Student: The target is a cyclophilin TM1367-like domain-containing protein from a Thermoproteota archaeon.

Target sequence: MLEGVGEYTIKMRTKSGTIKILLTRHLSPITVERLHKSVPLSGLTIKTKDLLYISVNLEGRLERPLRRLKKGQLAFSPANKSIIIALEDLDIDFPVTPLGEVIEGMEVLTSLGTGEKVVLFN

Starting antibody Fv, numbered sequentially along each chain: VH: EVQLVESGGGLVQPGRSLRLSCTTSGFTFHYFYMSWFRQAPGKGLEWVGFIRTKSDGGTAEYAAFVKGRFTISRDDSRSIAYLQMTSLKPEDTAVYYCSRLQRLYKYSYYWGQGTLVTVSS VL: DILMTQTPLSLSVTPGQPASISCKSSQSLLSDDGRSKLYWYLQKPGQSPQLLIYEASYRVSGVPERFSGSGSGTDFTLKIRRVEAEDVGVYYCMQTLQLPNTFGQGTKVEIK

Tutor: The structures and binding effects here are all computational predictions, with no experimental measurements behind them.

Student: The first step is light Arg35 to Asp, in CDR-L1. What happens?

Tutor: Predicted affinity falls. Arginine hydrogen-bonds to the backbone of target Arg64 and Pro65 and rests against target Leu66, whereas aspartate makes no lasting contact. It is probably too short, and it cannot donate hydrogen bonds to backbone carbonyls. Heavy Tyr105 also loses touch with target Glu101, and light Ser61 with target Arg25. The starting design remains the running best.

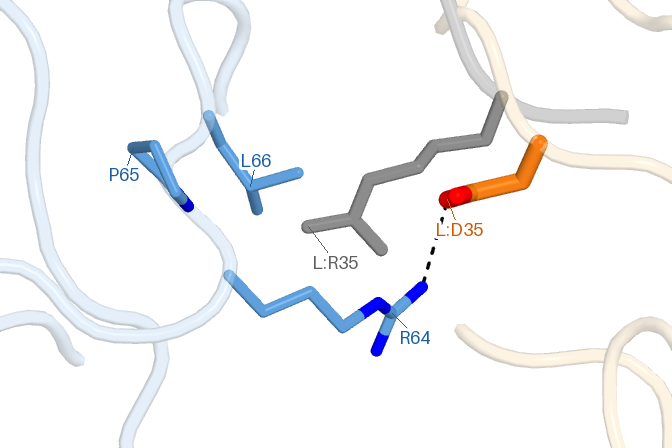
Light Arg35 to Asp beside target Arg64, Pro65 and Leu66, with the old side chain gray, the new one orange and target residues blue. Each close-up shows one of several predicted models, with close polar atoms joined by dashes; the text follows the consensus of the predictions, so the two can differ.

Student: What about heavy Tyr109 to Arg, in CDR-H3?

Tutor: That is predicted to impair binding, so tyrosine stays. Its ring lies against target His26, and arginine keeps that contact and even adds a hydrogen bond. However, heavy Leu104 loses its backbone hydrogen bond to target Lys70, and heavy Tyr105 loses contact with target Glu101. A flexible, charged side chain here may unsettle the rest of the loop.

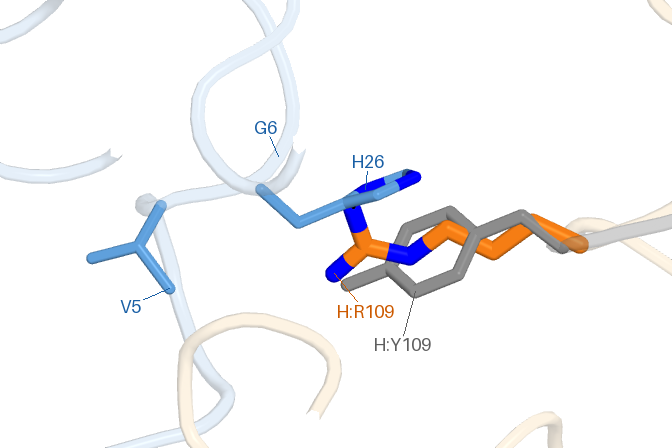
Heavy Tyr109 to Arg, with target Val5, Gly6 and His26.

Student: And its neighbor, heavy Tyr110 to Glu?

Tutor: Predicted affinity falls steeply, and the mutation is dropped. Tyrosine sits against target Glu7. With glutamate, the complex has no reliable predicted arrangement, so there are no new contacts to read. Replacing a broad ring with a negative charge beside another negative charge plausibly costs packing and adds repulsion.

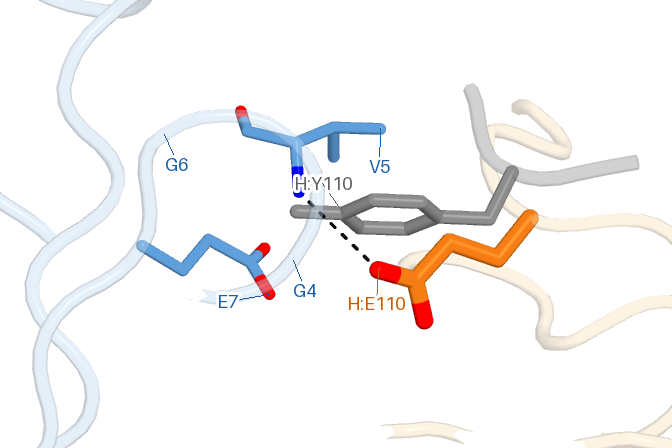
Heavy Tyr110 to Glu, with target Gly4, Val5, Gly6 and Glu7.

Student: How does light Asp32 to Gln, in CDR-L1, fare?

Tutor: Predicted affinity is essentially unchanged. Both side chains only graze target Arg68, which suggests that the aspartate's charge contributes little at this edge of the interface. The running best keeps aspartate.

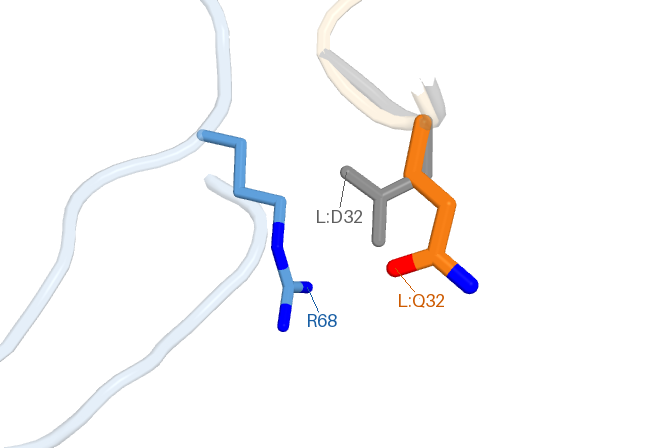
Light Asp32 to Gln, with target Arg68.

Student: What does light Tyr54 to Arg do, in the framework?

Tutor: It underperforms badly in silico and is set aside. Tyrosine nestles against target His26 and Leu27 and hydrogen-bonds to their backbone, while the arginine variant cannot be placed on the target with confidence. Arginine can donate hydrogen bonds too, but it likely cannot replace a rigid ring that fits this helical patch and holds a hydroxyl in position.

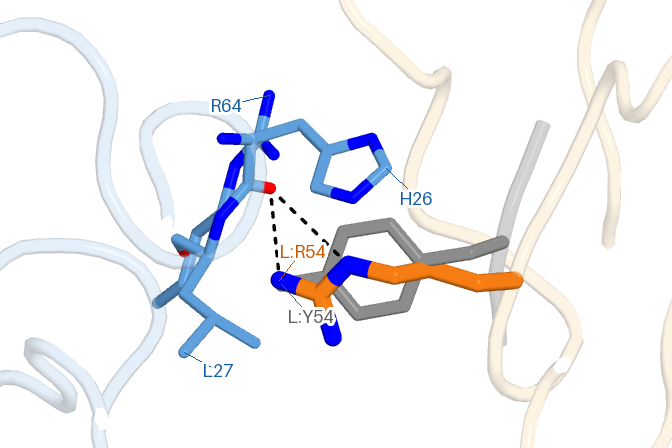
Light Tyr54 to Arg, with target His26, Leu27 and Arg64.

Student: Next is heavy Phe32 to Ile, in CDR-H1.

Tutor: It is expected to reduce affinity greatly, so phenylalanine stays. The ring meets target Leu22 on a strand, and with isoleucine the model finds no dependable binding mode. Both side chains are hydrophobic, so the ring's reach or flat shape probably matters.

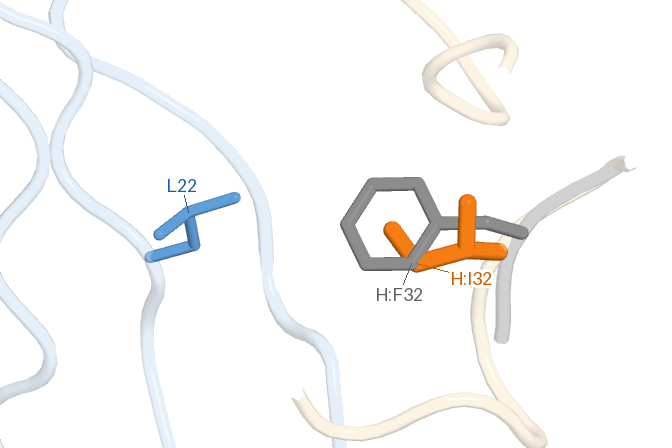
Heavy Phe32 to Ile, with target Leu22.

Student: What happens with heavy Tyr109 to Leu?

Tutor: It performs about as well as the running best in silico and is not adopted. Leucine touches target Val5 instead of His26. Meanwhile, light Arg59 loses its backbone hydrogen bond to target Arg64, and light Ser61 slips away from target Arg25. The new hydrophobic contact may offset those losses, and this position seems to tolerate an uncharged replacement better than arginine.

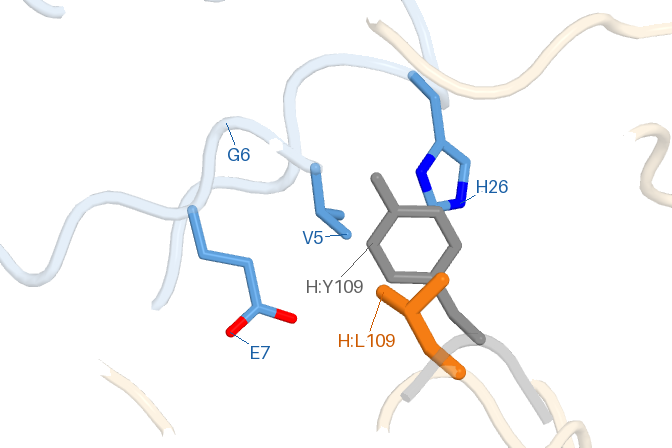
Heavy Tyr109 to Leu, with target Val5, Gly6, Glu7 and His26.

Student: And heavy Arg100 to Gly, in CDR-H3?

Tutor: Predicted affinity falls sharply, and arginine is retained. It forms a salt bridge with target Glu7, while the glycine variant yields no trustworthy complex. Glycine removes the charge and bulk and also frees the backbone, so lost attraction and a looser loop could both contribute.

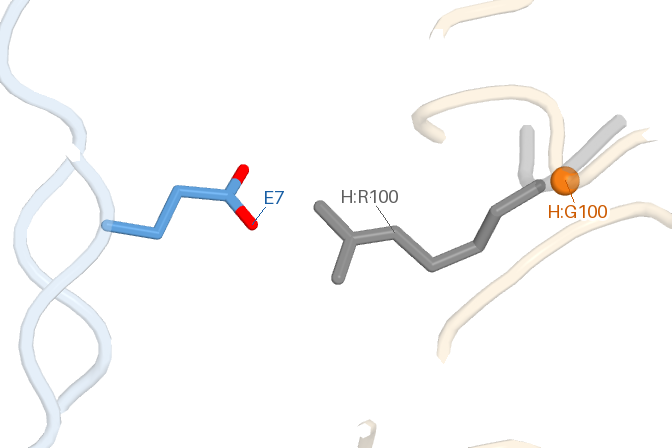
Heavy Arg100 to Gly, with target Glu7.

Student: What about light Val60 to Ile, in CDR-L2?

Tutor: This mutation is predicted to improve binding and gives a new running best. Valine and isoleucine both lean on target His26, so the contacts alone don't explain the gain. Isoleucine's extra carbon may fill the space beside the histidine ring more snugly.

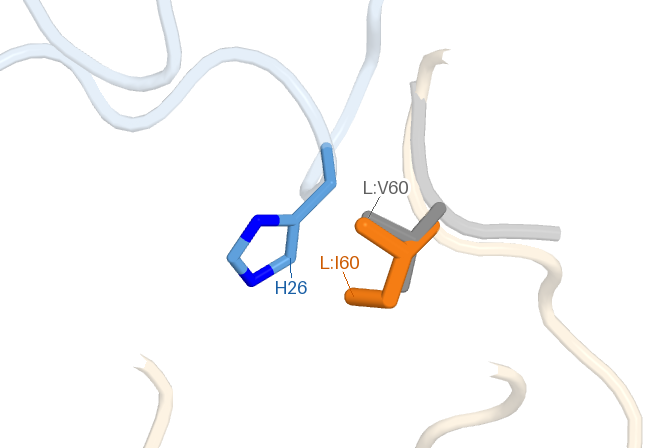
Light Val60 to Ile, with target His26.

Student: With light Ile60 in place, how does heavy Tyr109 to Leu do?

Tutor: Again, predicted affinity holds about level, and tyrosine stays. Where the ring lies against target His26, leucine only brushes His26 and Glu7. Heavy Leu104 gains contact with target Lys70, but light Asp33 parts from target Arg68, and light Arg59 loses its backbone hydrogen bond to target Arg64. The ring appears dispensable in both backgrounds.

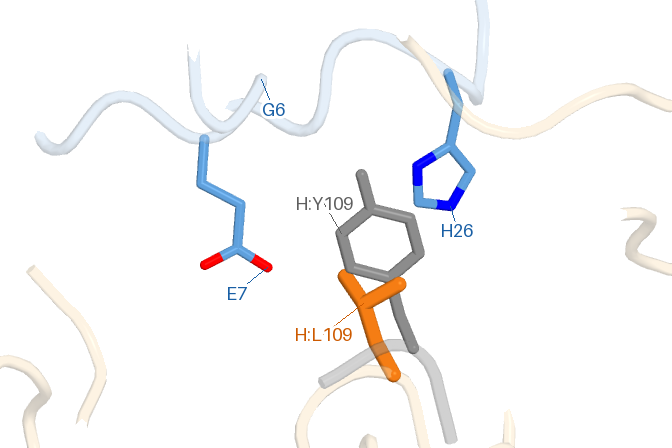
Heavy Tyr109 to Leu, with target Gly6, Glu7 and His26.

Student: What comes of heavy Gln102 to His, in CDR-H3?

Tutor: It underperforms the running best in silico and is discarded. Glutamine and histidine both hydrogen-bond to target Glu101, so the contacts leave the decline unexplained. Perhaps the stiffer ring fits less comfortably than the flexible amide.

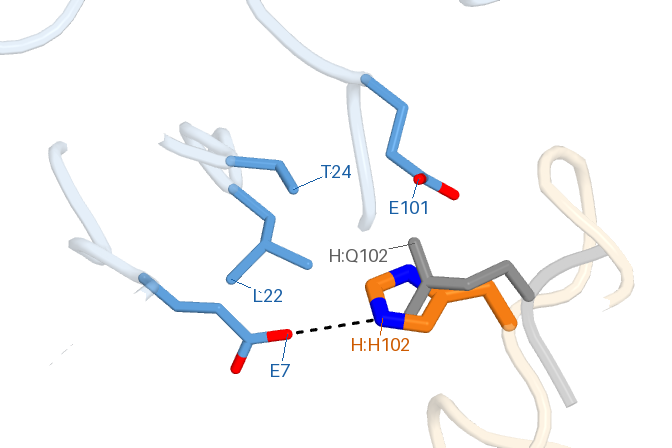
Heavy Gln102 to His, with target Glu7, Leu22, Thr24 and Glu101.

Student: And heavy Phe32 to Asp?

Tutor: That is predicted to impair binding severely, so it goes no further. The ring that covers target Leu22 is gone, and the antibody's placement becomes uncertain. Burying a charge against leucine would be costly, but since isoleucine also fares very poorly, the likelier shared cause is the missing aromatic ring.

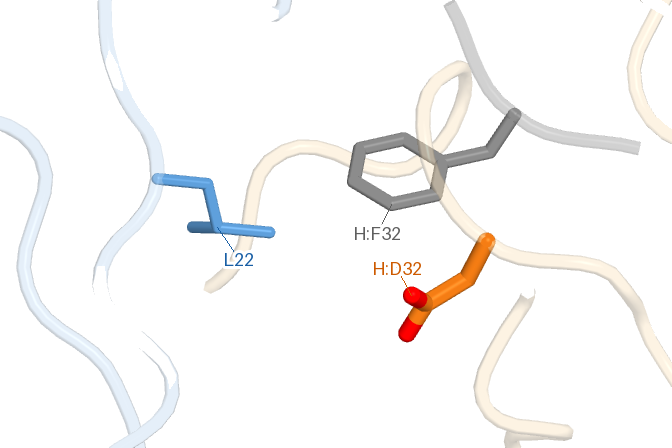
Heavy Phe32 to Asp, with target Leu22.

Student: What does heavy Tyr107 to Leu do, in CDR-H3?

Tutor: Predicted affinity rises, and this becomes the running best. Tyrosine touches and hydrogen-bonds to target His26, whereas leucine merely skims target Thr24 and Leu27. Nearby, heavy Gln102 gains a hydrogen bond to target Thr24 and closer packing with target Glu101, and heavy Leu104 gains a backbone hydrogen bond to that glutamate. Heavy Tyr105 gives up its contact with target Glu101 and a hydrogen bond to the backbone of target Gly100. The smaller side chain may let the loop settle better, outweighing the lost bonds.

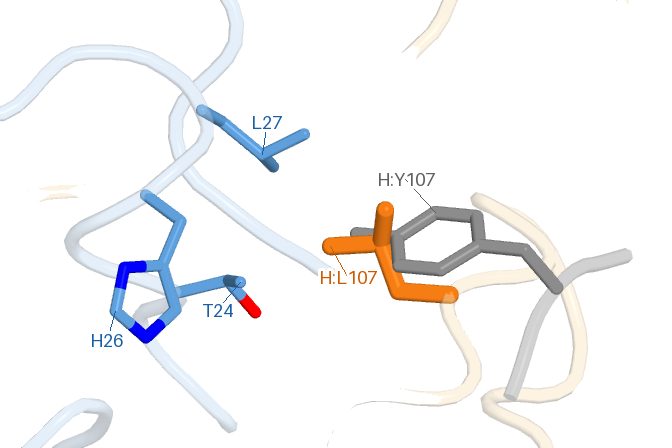
Heavy Tyr107 to Leu, with target Thr24, His26 and Leu27.

Student: How about heavy His30 to Tyr, in CDR-H1?

Tutor: It is expected to leave affinity much the same, and histidine is kept. Either ring rests against target Glu104 and hydrogen-bonds to it, so they seem to do the same job. Heavy Tyr110 loses contact with target Glu7, with no clear net effect.

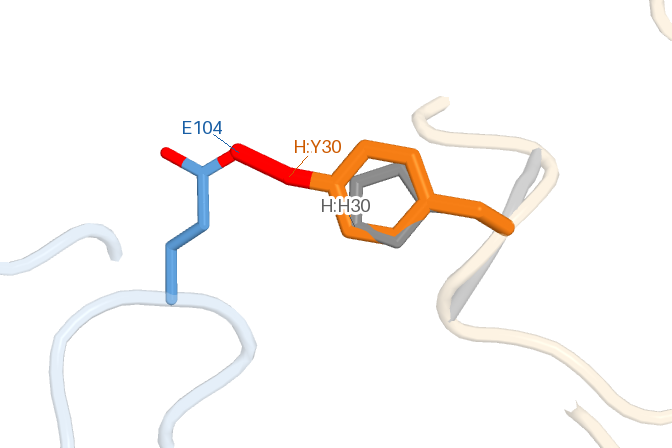
Heavy His30 to Tyr, with target Glu104.

Student: Which design is best overall?

Tutor: The one combining light Val60 to Ile with heavy Tyr107 to Leu. It far outperforms the starting design in silico, and its interface is predicted with confidence.

Final sequences: VH: EVQLVESGGGLVQPGRSLRLSCTTSGFTFHYFYMSWFRQAPGKGLEWVGFIRTKSDGGTAEYAAFVKGRFTISRDDSRSIAYLQMTSLKPEDTAVYYCSRLQRLYKLSYYWGQGTLVTVSS VL: DILMTQTPLSLSVTPGQPASISCKSSQSLLSDDGRSKLYWYLQKPGQSPQLLIYEASYRISGVPERFSGSGSGTDFTLKIRRVEAEDVGVYYCMQTLQLPNTFGQGTKVEIK

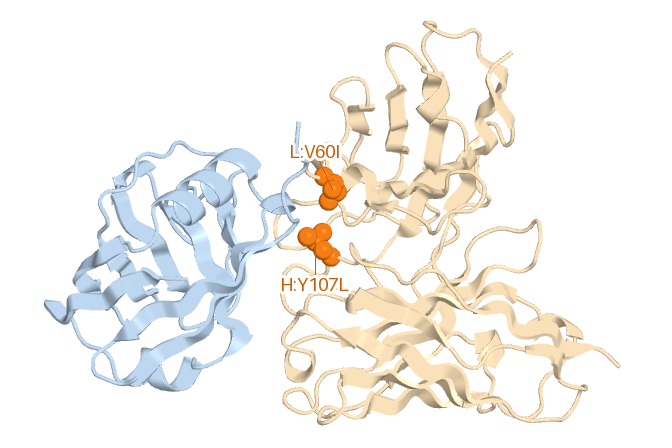
The whole final complex, with the target pale blue, the binder pale orange and the side chains that differ from the start as orange spheres.

Student: So what does this target want from a binder?

Tutor: The predictions favor aromatic rings at heavy Phe32, over target Leu22, and at light Tyr54, beside target Leu27. Around target Glu7, they favor the positive charge of heavy Arg100 and the ring of heavy Tyr110. Light Arg35 supplies a long hydrogen-bond donor for the target's Arg64 and Pro65 backbone, and heavy Gln102 a flexible amide for target Thr24 and Glu101. Heavy Tyr31, Leu104 and Tyr105 also cover the strands around target Glu101, though no step tests them.

Near target His26 and Leu27, the predictions prefer aliphatic side chains at light Ile60 and heavy Leu107. There is some latitude too: heavy position 30 accepts histidine or tyrosine, heavy 109 tyrosine or leucine, and light 32 aspartate or glutamine. They argue against acidic side chains at light 35, heavy 32 and heavy 110, arginine at light 54 or heavy 109, isoleucine at heavy 32, glycine at heavy 100 and histidine at heavy 102. Above all, they favor a good fit for the whole of CDR-H3 over any single added hydrogen bond.